The target was an ACT domain-containing protein from the PVC group.

Target sequence: MGSTLFFLYEDRPGVIGAIGRLLADAHINIEDMRNPHDRETNRSLAILKVNQQVSTEVMERIRTEITARAAFYIKF

Starting nanobody, numbered sequentially along the chain: EVQLVESGGGLVQAGESLRLSCAASGSTGEILEMGWYRQPPGKQREGVAAIISKDLPVYAESVKGRFAISKANAKNTVYLQMNSLRPEDTAVYYCKVDLDRGLYWGQGTQVTVSS

Here is the predicted structure of the unmutated complex.
Amino acid sequence: MGSTLFFLYEDRPGVIGAIGRLLADAHINIEDMRNPHDRETNRSLAILKVNQQVSTEVMERIRTEITARAAFYIKF
Amino acid sequence: EVQLVESGGGLVQAGESLRLSCAASGSTGEILEMGWYRQPPGKQREGVAAIISKDLPVYAESVKGRFAISKANAKNTVYLQMNSLRPEDTAVYYCKVDLDRGLYWGQGTQVTVSS
């Protein structure tokens, strides 16, 4: 059982790295990832499929660390 | 000064439909995400569906093909059409909106699906 995580953020270096580190700290593996970028707004969307359900606490920690403009998660 | 007004919940039989709505009013500014979470009895809150980055609909696997999310342009309103409802869809459904000025949650609306 896993989850798909969505983070919308102002595009800048280091964001994907921070997401990866925080997930690793929680012992969560990233199984698939896409990172579309919108040139008109200079925002990027990180879409990550992970191998387990992610808590609201972990989502909030990532949102805060990367200053995400929006976040959403679903399980699959 | 942002308020979320949720409506559309209730008690239905399995196989029936409900439509939830959530209207964001006040000084919203740019809306970055509008969507729905639900909290089944005794379980953690889980994401159901959202429109992210203005036009990208996303769905939990358990509701794909049964639920449809949509929004009304200038009304700042998101809708969740819930078809083919099942007892496991029973939960309190929460609207959540990400705006420039912050994250806002609705008060929740009960959806109960009897077998």

All structures and binding outcomes here were predicted by computation, and none was measured.

## Variant 1: I52W, S53T

In the binder's CDR2, I52 lay against target F6 and F72, while S53 only grazed target L8. The variant was predicted to bind far more weakly and had no reliable pose. Tryptophan may have been too bulky, though the two changes could not be separated.

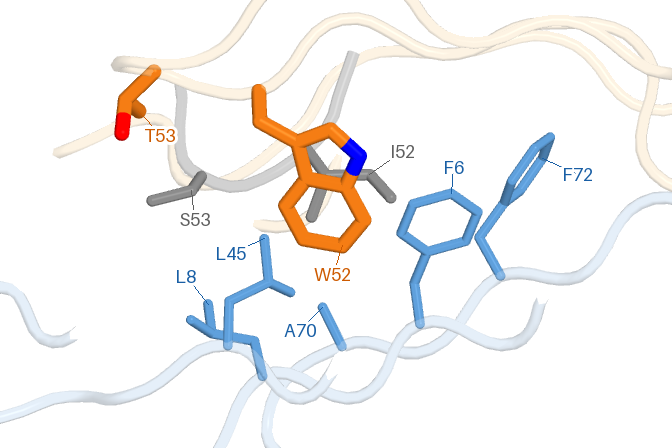
I52W and S53T near target F6, L8, L45 and F72, with old side chains gray, new ones orange and target residues blue. Here and below, any dashes link polar atoms that lie close in one sampled model; the text follows the consensus of the predictions, so the two can differ.

## Variant 2: L32I, I52P

L32 in CDR1 rested on target L8 and R69, and I52 on target F6 and F72. These changes were expected to hurt badly, and no dependable pose emerged. Proline may have distorted CDR2.

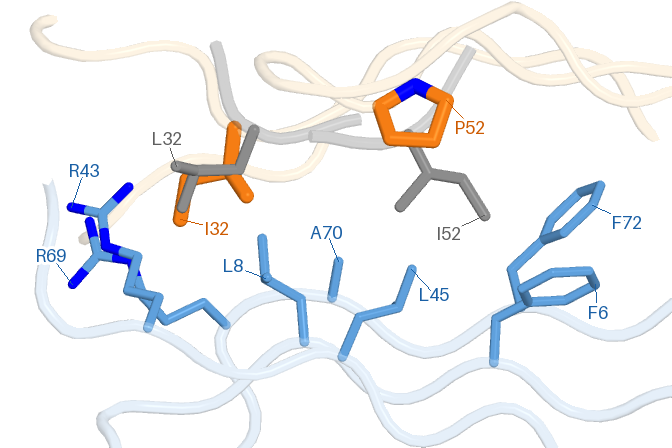
L32I and I52P near target F6, L8, R69 and F72.

## Variant 3: E33L, L56F

E33 in CDR1 skimmed target A70, A71 and F72, and L56 in CDR2 hardly reached target L45. The pair was predicted to strengthen binding and became the current lead. L33 packed on target A70 and F72, and F56 on target F6, L45 and I47, although I52 lost target F72. Both new side chains probably covered the nonpolar face of the target's strands better.

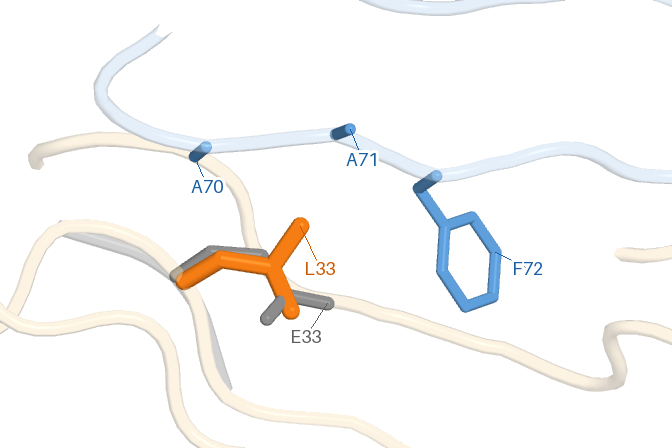
E33L beside target A70, A71 and F72.

## Variant 4: L33Y, A50I, I52R

L33 touched target A70 and F72, while in CDR2, A50 touched target F72 and I52 target F6. Much weaker binding was predicted, with no trustworthy pose. Larger side chains, one of them charged, may have overcrowded this nonpolar patch.

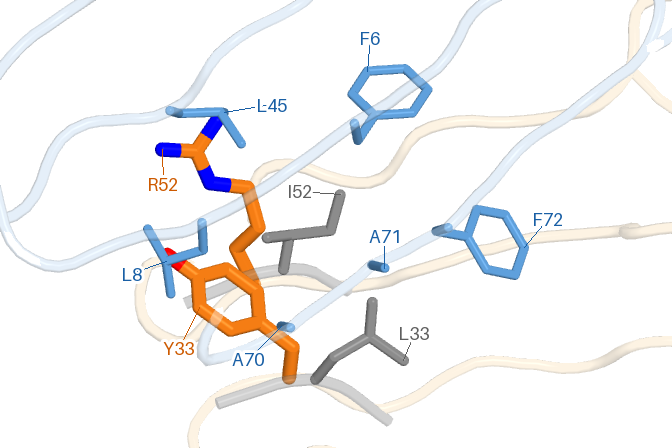
I52R and L33Y laid onto the earlier pose, near target F6, L45, A70 and F72.

## Variant 5: A50K, Y59F

A50 sat against target F72, and Y59 in CDR2 brushed target I74. The changes were predicted to weaken binding greatly, leaving the pose uncertain. A long, charged lysine probably fitted poorly where a methyl group had met an aromatic ring.

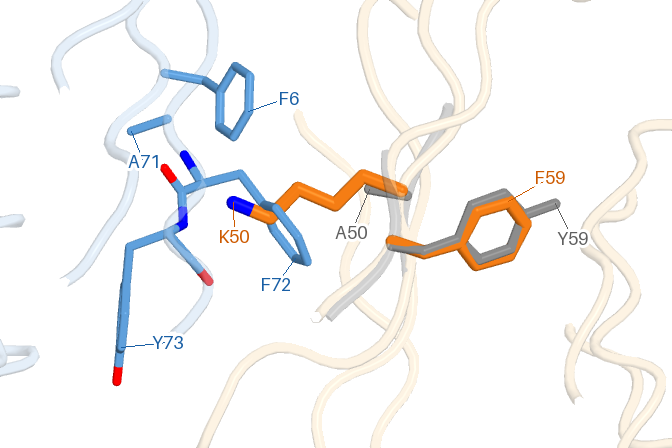
A50K and Y59F laid onto the earlier pose, near target F6, F72 and Y73.

## Variant 6: L32I, L33D

L32 contacted target L8 and R69, and L33 target A70 and F72. This variant was predicted to bind much more weakly and found no convincing pose. Aspartate likely gave up the nonpolar packing at 33, but L32I, also present in variant 2, could have contributed.

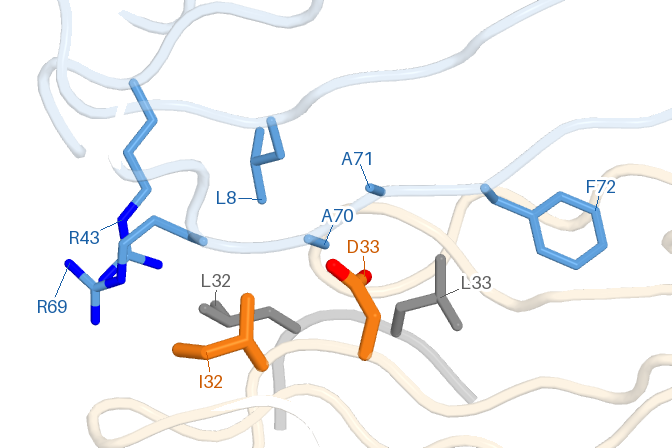
L32I and L33D near target L8, R69, A70 and F72.

## Variant 7: L32D, R101Y

L32 packed on target L8 and R69, whereas R101 in CDR3 had no lasting contact. The changes were expected to help, and both entered the current lead. D32 kept the packing and added salt bridges to target R43 and R69. Y101 hydrogen-bonded to target E10 and R69 and lay along target T67, A68 and R69. Adding an acid and removing an arginine plausibly suited this basic patch, outweighing the loss of binder D98's hydrogen bond to the target A71 backbone.

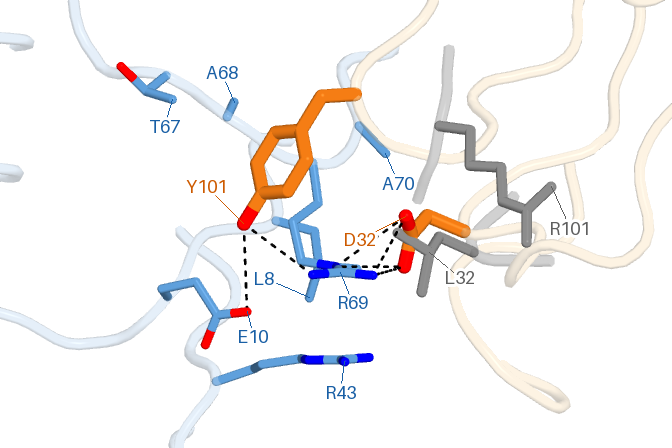
L32D and R101Y with target L8, E10, R43, T67, A68 and R69.

## Variant 8: A50F, G102D

A50 met target F72, and the backbone of G102 in CDR3 hydrogen-bonded to target R63. Predicted binding was far weaker. F50 packed on target I74 and F76 instead, and D102 made no stable contact. The binder's E46 lost its salt bridge to target K75, F56 lost target F6, and A60 lost target I74, suggesting that the large ring had disturbed its neighbors.

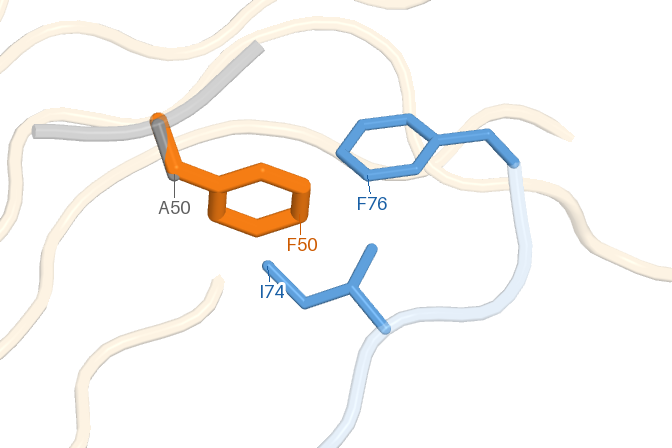
A50F with target I74 and F76, the old binder laid onto the new pose.

## Variant 9: D32L, F56M, Y101R

D32 paired with target R43 and R69, F56 covered target F6, L45 and I47, and Y101 engaged target E10 and T67 through R69. The variant was predicted to bind more weakly. L32 still packed but formed no salt bridges, M56 reached only target L45, and R101 held nothing steadily. Each loss may have contributed.

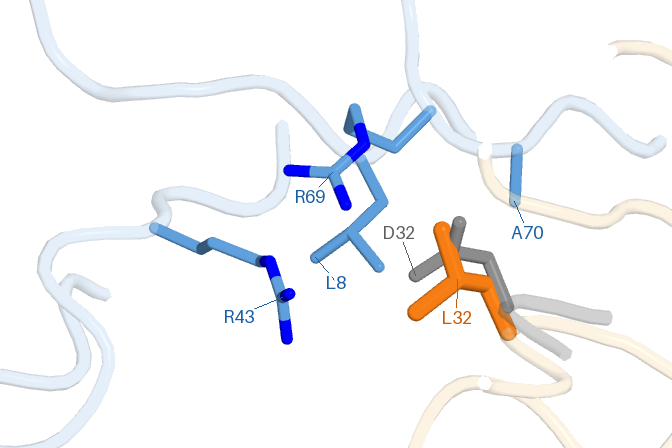
D32L near target L8, R43 and R69.

## Variant 10: I52T, G102R

In the current lead, I52 packed on target F6, L8 and L45, and G102 bonded through its backbone to target R63. The pair was expected to hurt considerably. T52 lost steady contact, R102 merely grazed target R63, and binder F56 slipped off target F6. Threonine was probably too small and polar for this patch, and the new arginine faced a like charge.

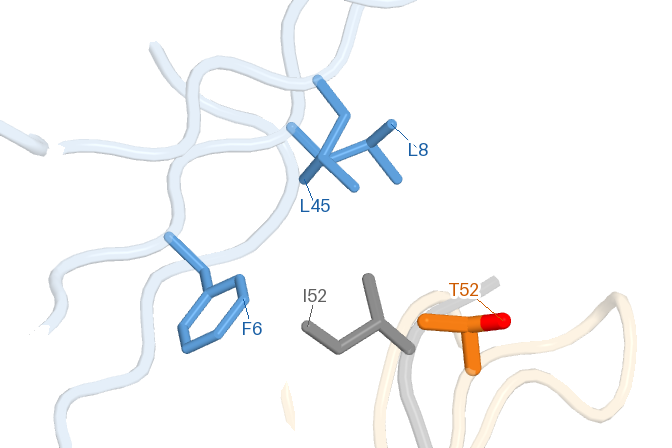
I52T near target F6, L8 and L45.

## Variant 11: S53G, G102T, L103Q

S53 lightly touched target L8, G102 made its backbone bond to target R63, and L103 in CDR3 leaned on target E60. This variant was predicted to bind more tightly and became the current lead. Q103 hydrogen-bonded to target E60 and packed on R63, likely a better match for that charged helix than leucine. G53 still only grazed the target, and T102 had no steady contact, but the Y101 backbone now bonded to target R63. Binder D98 traded its salt bridge with target R63 for a hydrogen bond to the target A71 backbone.

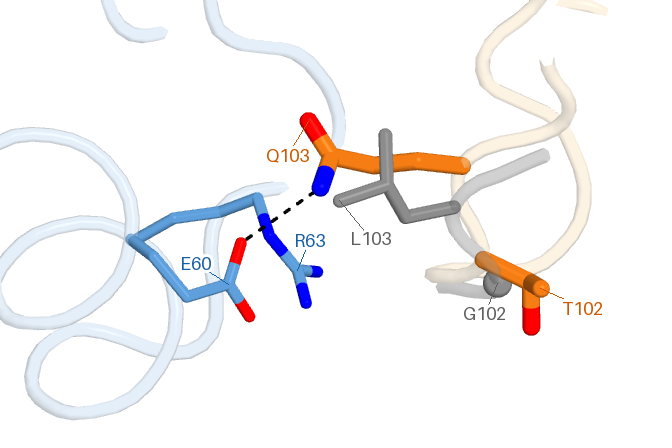
L103Q and G102T beside target E60 and R63.

## Variant 12: G53F, Y101Q, Q103E

G53 scarcely touched target L8, Y101 engaged target E10, R63 and T67 through R69, and Q103 bonded to target E60. Together the changes were predicted to weaken binding. F53 gained broad contact, including target L8, P36 and L45, but I52 and F56 both lost target F6. Q101 kept only target R63 and R69. E103 formed a salt bridge with target R63 yet sat near the like-charged E60. The new contacts apparently did not repay the losses.

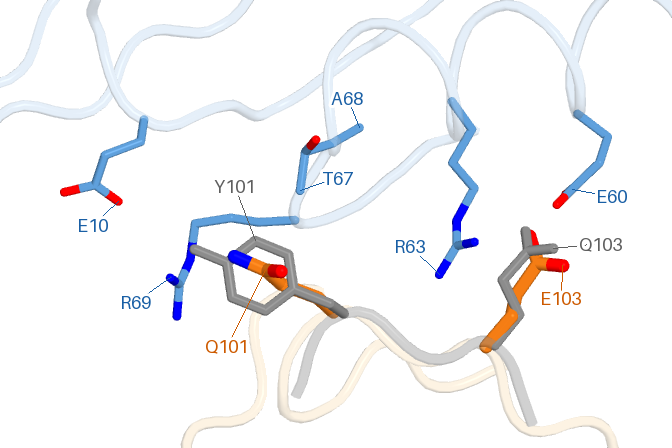
Y101Q and Q103E with target E10, E60, R63 and R69.

## Variant 13: L33Y, D98N

L33 packed on target A70 and F72, while D98 in CDR3 touched target A70 and hydrogen-bonded to the A71 backbone. Weaker binding was predicted. Y33 and N98 kept the packing, but that hydrogen bond disappeared and binder D32 left target L8. Either the lost bond or the added bulk could have been responsible.

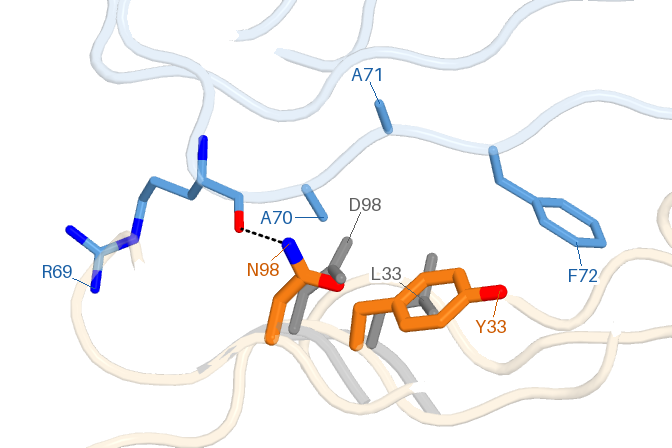
L33Y and D98N near target A70, A71 and F72.

## Variant 14: E30W, D32W, G53F

In CDR1, E30 and D32 both formed salt bridges with target R43 and R69, while G53 brushed target L8. The changes were expected to hurt severely, and no pose was credible. Replacing both acids with bulky rings probably removed an electrostatic anchor.

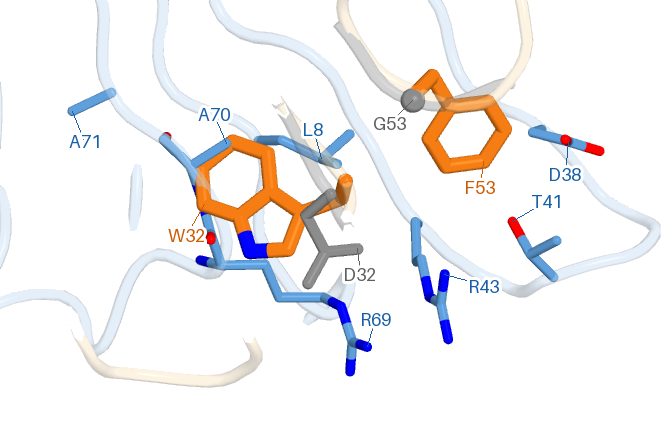
G53F and D32W laid onto the earlier pose, near target L8, D38, R43 and R69.

## Variant 15: P57I, L99I

Neither P57 in CDR2 nor L99 in CDR3 touched the target consistently. Predicted binding was essentially unchanged, so the current lead was kept. Neither isoleucine made steady contact, which likely explained the indifference, although binder A60 lost target I74.

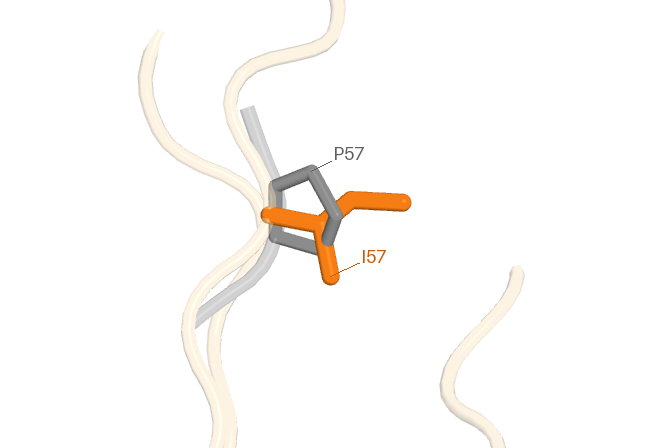
P57I, with no target residue close enough to draw.

## Variant 16: L33K, Y101G

L33 rested on target A70 and F72, and Y101 spanned target E10, R63 and T67 through R69. The variant was predicted to bind far more weakly. K33 kept only target F72, G101 held nothing, and the pose shifted. Binder D32 lost target R43, and framework Y37 lost target F72 and Y73. The leucine and tyrosine may together have held the binder in register.

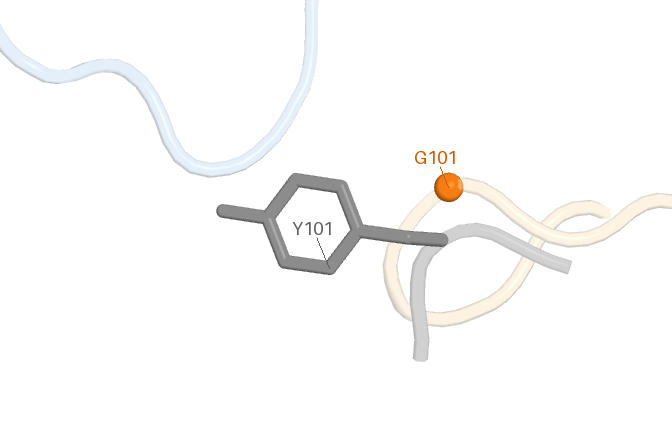
Y101G, the old binder laid onto the new pose, with no target residue close enough to draw.

## Variant 17: F56N, Y101W

F56 covered target F6, L45 and I47, and Y101 hydrogen-bonded to target E10, R63 and R69. These changes were expected to hurt. N56 retained only target L45, while W101 packed on target R63 and A68 through A71 without those hydrogen bonds. The pose moved, separating D32 from target R43 and Y37 from target F72. Tryptophan's extra surface apparently could not make up for the losses.

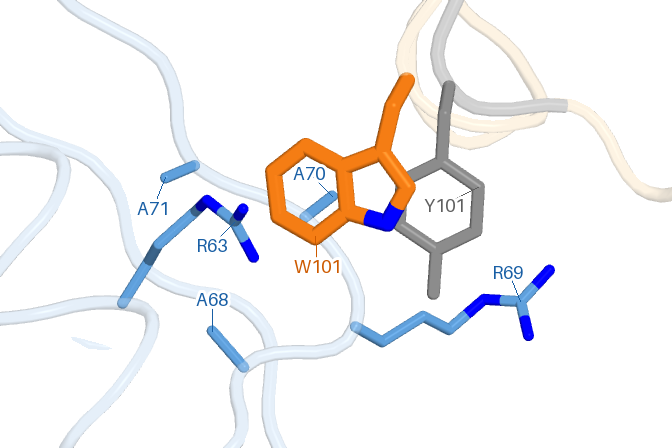
Y101W with target R63 and A68 through A71, the old binder laid onto the new pose.

## The final design

Variant 11 was the best overall, carrying L32D, E33L, S53G, L56F, R101Y, G102T and L103Q. It was predicted to bind far more tightly than the starting nanobody, with a confidently modelled interface.

Final sequence: EVQLVESGGGLVQAGESLRLSCAASGSTGEIDLMGWYRQPPGKQREGVAAIIGKDFPVYAESVKGRFAISKANAKNTVYLQMNSLRPEDTAVYYCKVDLDYTQYWGQGTQVTVSS

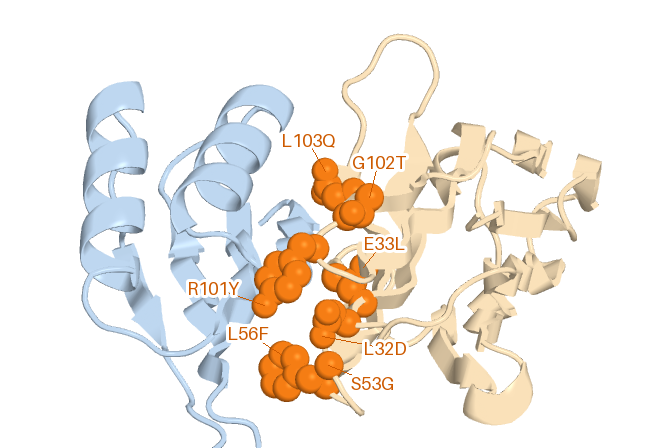
The final complex, with the target pale blue, the binder pale orange and side chains that differ from the start as orange spheres.

## What the predictions favored

The predictions favored nonpolar cover for target F6, L8, L45, I47, A70 and F72, supplied by binder L33, A50, I52, F56 and V58. Position 50 did best small, 52 as isoleucine and 56 as an aromatic. The binder's framework extended this surface, with Y37 on target F72 and Y73, the R45 backbone bonded to target Y73, and E46 paired with target K75.

Around that core, the favored design placed acids at binder 30 and 32 against target R43 and R69. A tyrosine at 101 both packed and hydrogen-bonded, a neutral glutamine at 103 met target E60 and R63, and binder K96 and D98 bonded to the target A71 backbone.

The predictions argued against enlarging binder position 50, replacing I52 or Y101, putting charge at 33 or 102, and removing the CDR1 acids. Because changes always came in groups, these preferences were inferences, and none was isolated.